Designing a minibinder against carrot ribosomal protein uS15c

The target was small ribosomal subunit protein uS15c from Daucus carota: MIKNSFSAIFFKEENEDNKGSVEFQVVSFTNRIRKLTSHLELHKKDYLSQRGLRKILGKRQRLLAYLSKKNRVRYKELIGQLEIRETKKN

The starting binder was: PPDPYAVLLEAIEKMIEAADDVEDDDPEAVRRFRARLERLQAGIEGGDVSDEEALEQFVSILKGAQGSPVLSMAMAMLDDDLKGRLMEVFQAAN

Computed backbone of the complex, before any changes:
Amino acid sequence: MIKNSFSAIFFKEENEDNKGSVEFQVVSFTNRIRKLTSHLELHKKDYLSQRGLRKILGKRQRLLAYLSKKNRVRYKELIGQLEIRETKKN
Amino acid sequence: PPDPYAVLLEAIEKMIEAADDVEDDDPEAVRRFRARLERLQAGIEGGDVSDEEALEQFVSILKGAQGSPVLSMAMAMLDDDLKGRLMEVFQAAN
């Protein structure tokens, strides 16, 4: 039945340990962010790269929020290893 | 109760966006996932699929992406509210 198939996929993705794929994407995005940031220090009117930077920043933030809910310990390790400043709410 | 078309279109939009920047050893899996979602999106918007067909095609697309990081990325980009509404839509389908 269609509802059973969807539930199986959904629970598998929600309940499997964080695979390296999401963490790998965060690392990949962080490398791209740093390259774009350095580029934009020298090319401040490159508006195409500015848009690309904002897009990747948003995606990384969403992945980090996902990781912080799924595995707080791995999240803290990852942001520490990558030297990402955590934006805390009181 | 959530409208199946509206919920699916919202999820599809987020999943297509998630696929844009996925780094994968098998980029064909990412491209195929994105292309299938785009075709389903067009079918829903064009009135070419029933809600039952749309739900069936959506599950088929997800099944085809199991084991690929693109599915994990797509699920990570959905917020909890949208995930909940997806579950409600599929629970209501008999």
């Amino acid at each position: 039945m269609i509802k059973n198939s969807f539930s199986a996929i959904f629970f598998k993705e929600e309940n499997e340990d964080n695979k390296g794929s999401v963490e790998f994407q965060v690392v990949s995005f962080t490398n791209r962010i740093r390259k774009l940031t350095s580029h934009l220090e020298l090319h401040k009117k490159d508006y195409l790269s500015q848009r690309g930077l904002r897009k990747i920043l948003g995606k990384r933030q969403r992945l980090l929020a996902y990781l912080s809910k799924k595995n707080r310990v791995r999240y803290k390790e990852l942001i520490g290893q990558l030297e990402i400043r955590e934006t805390k709410k009181n | 109760p959530p409208d199946p078309y509206a919920v699916l279109l919202e999820a599809i939009e987020k999943m297509i966006e998630a696929a844009d920047d996925v780094e994968d050893d098998d980029p064909e899996a990412v491209r195929r996932f994105r292309a299938r979602l785009e075709r389903l999106q067009a079918g829903i918007e064009g009135g070419d699929v029933s809600d039952e067909e749309a739900l069936e095609q959506f599950v088929s697309i997800l099944k085809g992406a199991q084991g690929s990081p693109v599915l994990s990325m797509a699920m990570a980009m959905l917020d909890d509210d949208l995930k909940g509404r997806l579950m409600e839509v599929f629970q209501a389908a008999n």

All structures and effects described here are model predictions, and none was tested in the lab.

1. V59->F, Q66->M, A76->V and Q91->W in the binder were predicted to lower affinity, though with some doubt. In helix 3, V59 had rested against target I2, S5 and F6, and in helix 4, A76 had met target Y66. Larger side chains may have crowded these spots, but the candidate could not be placed reliably.

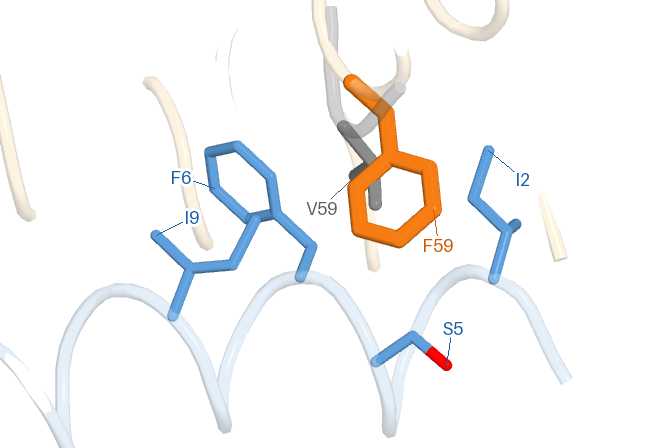
V59->F near target I2, S5, F6 and I9, with the old side chain gray, the new one orange and target residues blue. The close-ups each come from a single predicted structure, whose polar contacts are dashed; a bond that most other predictions lack is treated as absent in the text.

2. E56->R, L71->R and M75->A yielded a binder expected to grip less firmly than the starting design. E56 had touched target I2, while L71 and M75 in helix 4 had lain against target E13, with M75 also covering target F10. No dependable binding mode emerged, but alanine plausibly left that ring exposed.

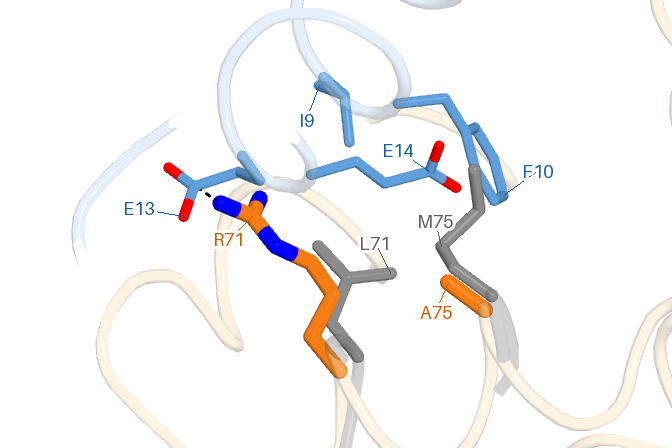
L71->R and M75->A beside target I9, F10, E13 and E14.

3. M75->Y left the predicted hold tighter than the starting design's and was carried forward. Tyrosine kept the contacts with target F10 and E13, reached target Y66 and hydrogen-bonded to target E14, which lost its salt bridge to binder K83. A ring with a polar tip seemed to suit this mixed aromatic and acidic patch.

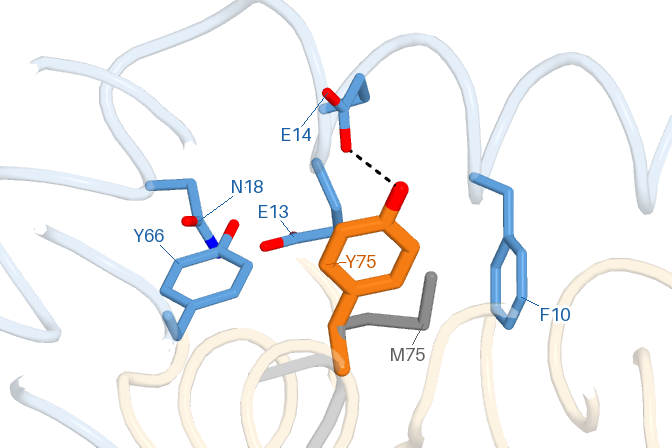
M75->Y among target F10, E13, E14, N18 and Y66.

4. The binder bearing M15->V was modelled to engage about as tightly as the best design so far, and the mutation was not kept. Neither side chain at this helix 1 position touched the target consistently, which probably explained the indifference.

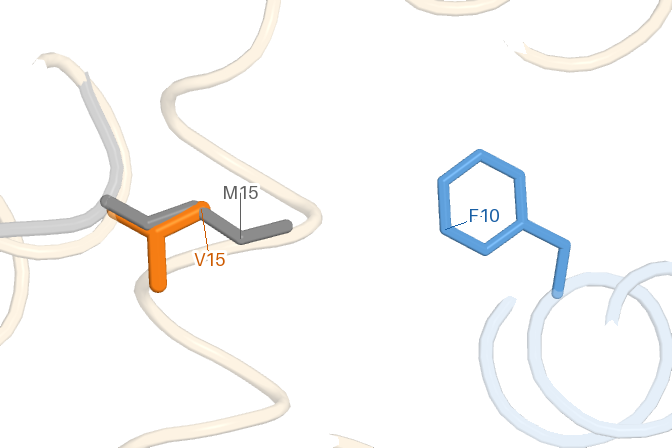
M15->V shown with target F10.

5. D21->Y, K63->A and M73->V were expected to lower affinity sharply. In helix 1, D21 had formed salt bridges with target R32 and K59, which tyrosine cannot replace. K63 had leaned on target I9, and M73 on target Q25, F29 and L63. Lost charge pairing and shorter side chains could both have hurt, although the new complex was too uncertain to tell.

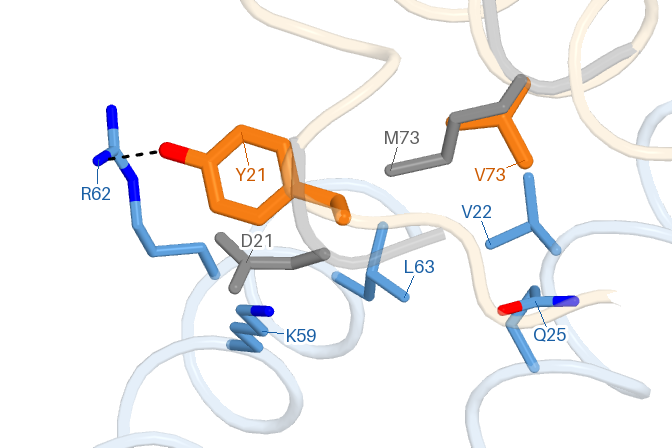
D21->Y and M73->V near target V22, Q25, K59, R62 and L63, with the old binder overlaid on the new pose.

6. D25->E, L71->W and M87->F yielded a binder predicted to grip more firmly than the best design so far, and all three were kept. W71 added target I9 and F10 to leucine's contact with target E13. In helix 5, F87 spread from target F6 onto S7 and F10. Loop position 25 stayed off the interface, so the two rings were the likelier contributors, though neither was tested alone.

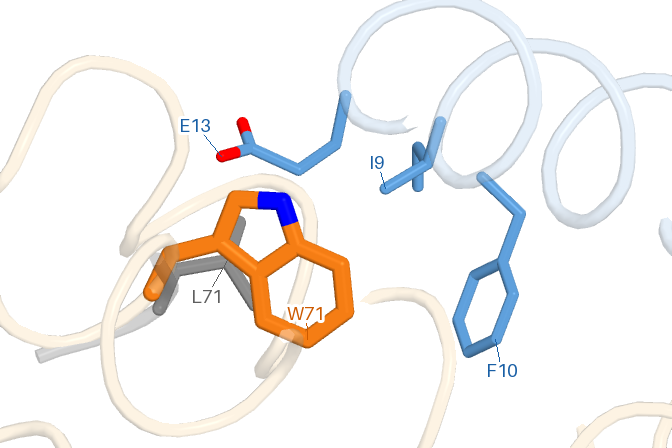
L71->W beside target I9, F10 and E13.

7. D20->Q, E56->I, Q66->W and K83->L left the computed hold far looser. Glutamine removed the helix 1 charge that had paired with target K55. The other three positions had touched target I2, I9 and F10, respectively. Without a trustworthy structure, the loss could not be traced to any one mutation.

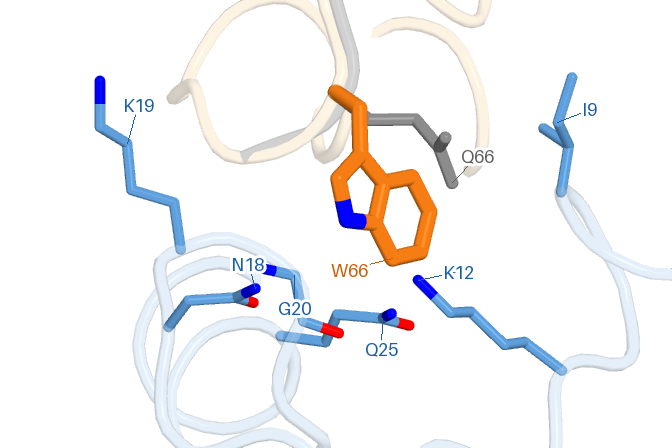
Q66->W near target I9, K12, N18, K19, G20 and Q25, with the old binder overlaid on the new pose.

8. The binder bearing V22->A, S68->A and Q91->E was predicted to engage far less tightly than the best design so far. In helix 5, E91 gained a salt bridge with target K3, but binder E17 and D20 lost backbone hydrogen bonds to target K59. Positions 22 and 68 had little or no target contact before or after, so their mutations may have acted by reshaping their loops.

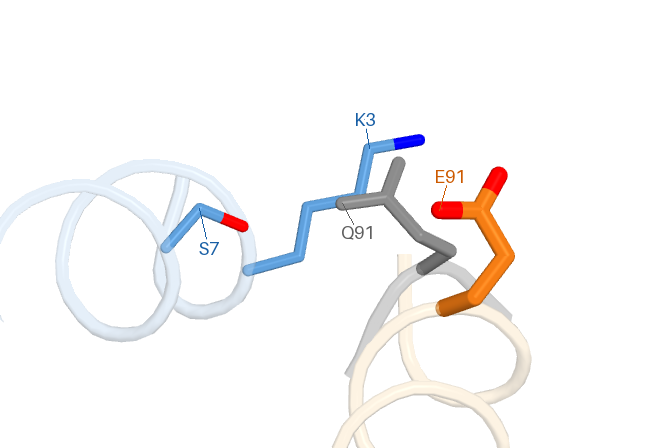
Q91->E with target K3 and S7.

9. K63->E, W71->I, Y75->F and N94->Q were expected to cut affinity steeply. In helix 4, they removed the large ring over target I9, F10 and E13, along with the hydroxyl suited to bonding target E14. K63 had met target I9, while terminal N94 had only grazed target M1. The helix 4 changes were plausible causes, but the model gave no reliable arrangement to check.

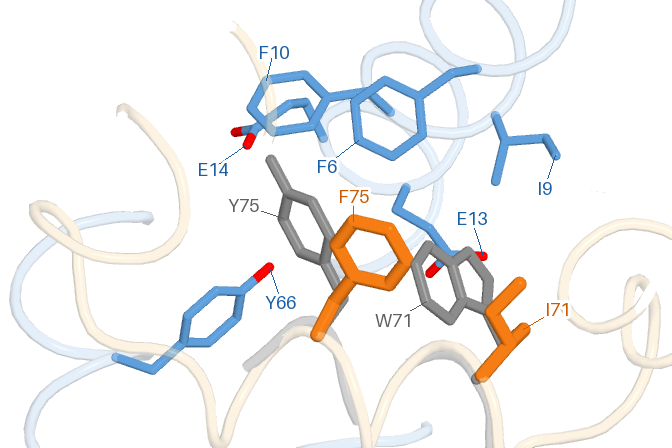
Y75->F and W71->I among target F6, I9, F10, E13, E14 and Y66.

10. E25->D, W71->L and Y75->M yielded a binder modelled to grip much less firmly. This candidate was the starting sequence with only F87 retained. Position 71 lost target I9 and F10, position 75 lost target E14 and Y66, and position 25 remained out of contact. F87 apparently could not make up for the missing helix 4 rings.

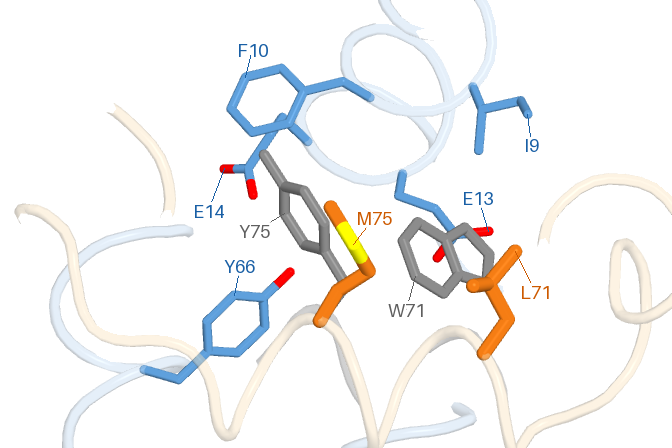
Y75->M and W71->L beside target I9, F10, E13, E14 and Y66.

11. E52->R, K63->E, Y75->F and F87->M left the predicted hold looser than in the best design so far. In helix 3, R52 reached target I2 and E63 still met target I9, while M87 in helix 5 traded target S7 for F11. F75 lost both the hydrogen bond to target E14 and the contact with target Y66. That suggested a role for the hydroxyl, without isolating it.

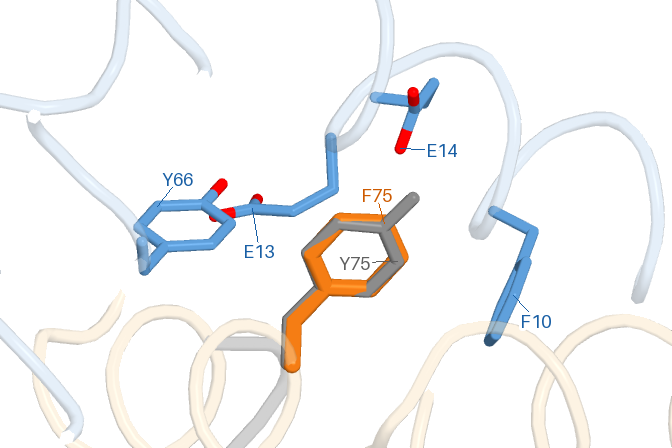
Y75->F with target F10, E13, E14 and Y66.

12. The binder bearing L78->M was expected to engage far less tightly. From the loop between helices 4 and 5, leucine had sat against target F10, whereas methionine found no lasting contact. Binder L62 also lost target F10, and binder Q66 lost target I9. Branched leucine may have braced this hydrophobic cluster in a way that flexible methionine could not.

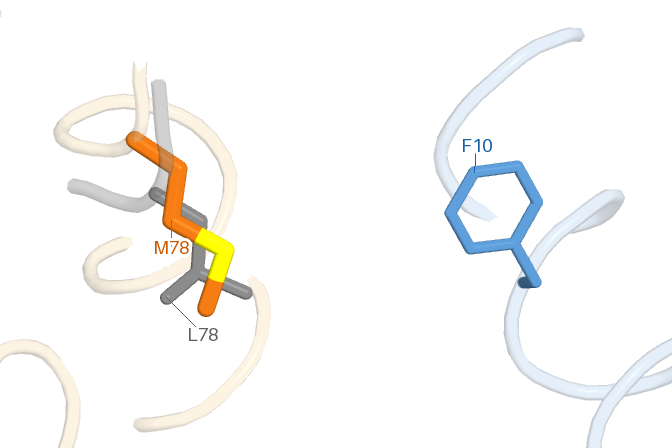
L78->M shown with target F10.

13. V22->S, K63->L and Q91->W were predicted to lower affinity greatly. Their own contacts explained little: S22 still brushed target Q25, L63 stayed on target I9, and W91 skimmed target K3. However, binder D21 lost its salt bridge to target R32, and the backbone bonds from binder E17 and D20 to target K59 disappeared. As in candidate 8, replacing V22 may have unsettled this acidic stretch.

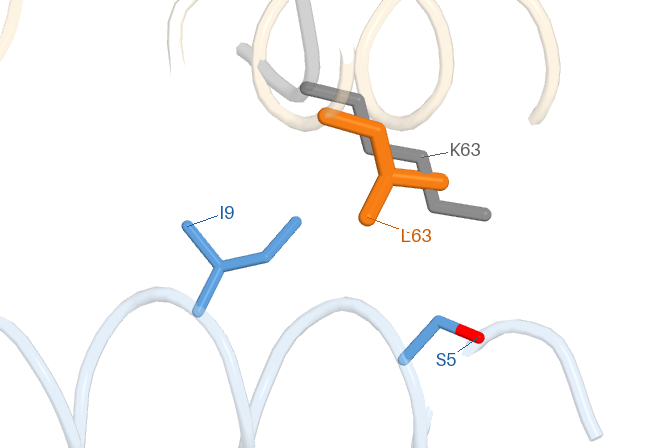
K63->L beside target S5 and I9.

14. V59->A, Y75->K and F87->M yielded a binder computed to grip far less firmly than the best design so far. V59 had covered target I2 and F6, and both Y75 and F87 had met target F10. The new placement was unreliable, but any attraction between lysine and target E13 or E14 apparently failed to offset the lost nonpolar surface.

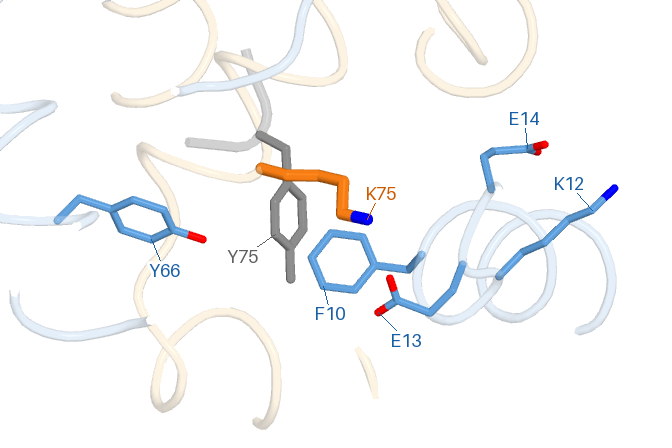
Y75->K among target F10, K12, E13, E14 and Y66.

15. K63->E, W71->L and Q91->E left the modelled hold looser. L71 retained target E13 but no longer reached target I9 or F10, and E63 only grazed target S5 and I9. E91 formed no salt bridge with target K3 this time. Thinner coverage of the target's I9 and F10 was a reasonable explanation.

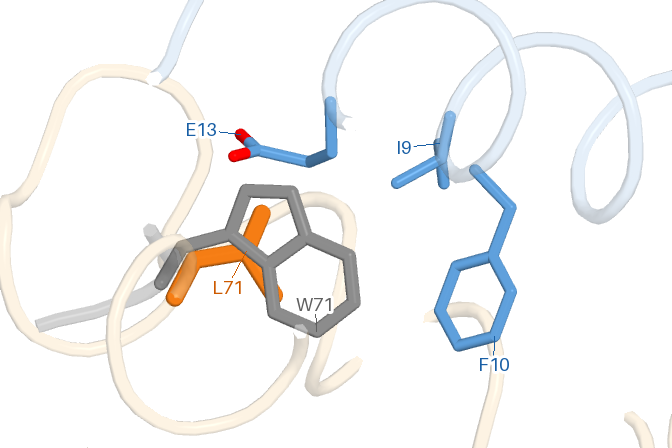
W71->L with target I9, F10 and E13.

16. The binder bearing W71->L, M73->Q and F87->L was predicted to engage much less tightly. Two rings that had met target F10 became smaller aliphatic groups, and a polar amide replaced the helix 4 methionine beside target Q25, F29 and L63. Each change could have weakened hydrophobic packing, but no convincing complex was available to separate them.

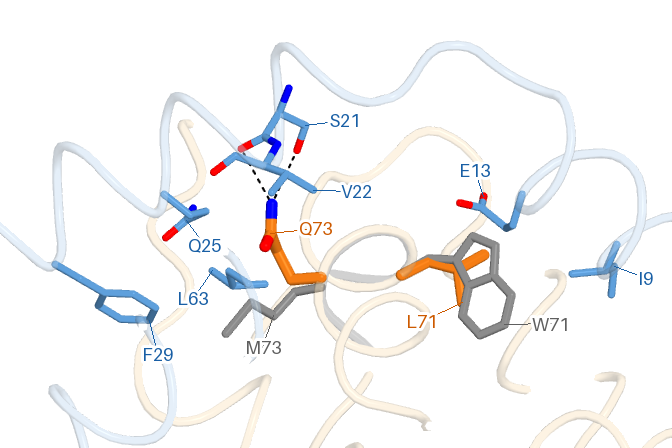
M73->Q and W71->L near target I9, E13, S21, V22, Q25, F29 and L63.

17. P1->S, D24->G, E52->R and Q91->E were expected to raise affinity slightly over the best design so far, and all were kept. E91 lay against target K3 and formed a salt bridge with it. Loop residue G24 brushed target F24, R52 brushed target I2, and terminal S1 stayed clear. The new charge pair may have helped, but it had also appeared in the much weaker prediction for candidate 8 and was never isolated.

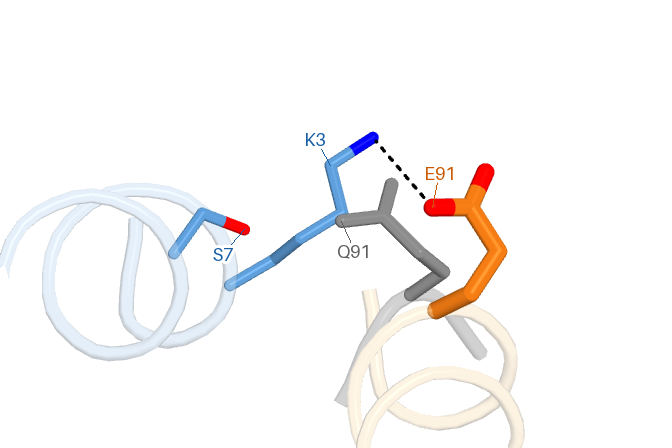
Q91->E beside target K3 and S7.

Candidate 17 was the overall best, predicted to bind far better than the start, with moderate confidence in its interface. It carried P1->S, D24->G, D25->E, E52->R, L71->W, M75->Y, M87->F and Q91->E.

Its sequence was: SPDPYAVLLEAIEKMIEAADDVEGEDPEAVRRFRARLERLQAGIEGGDVSDREALEQFVSILKGAQGSPVWSMAYAMLDDDLKGRLFEVFEAAN

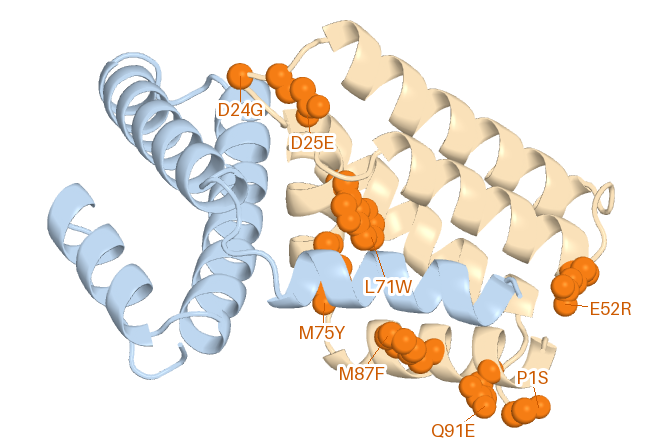
The whole final complex, with the target pale blue, the binder pale orange and side chains that differ from the start as orange spheres.

Taken together, the predictions favored thorough coverage of the target's hydrophobic helix face at I2, F6, I9 and F10. The binder supplied it with aliphatic side chains at V59, L62, L78 and L86 and aromatic ones at W71, Y75, F87 and F90. The clearest evidence came from single mutations: tyrosine was preferred to methionine at 75, where it combined ring packing with a hydrogen bond to target E14, and leucine was strongly preferred to methionine at 78. Support for W71 and F87 came only from grouped mutations.

Around that core, the favored designs kept nonpolar binder M73 against target F29 and L63, and small A76 against target Y66. Acidic binder residues faced the target's positive charges: D21 met R32, K55 and K59, E23 met R32, D80 met K69, and E91 met K3. The predictions argued against shrinking the binder's interface rings or swapping L78 for methionine. More tentatively, they also disfavored dropping the Y75 hydroxyl, neutralizing D20 or D21, and replacing V22, even though that residue hardly touched the target.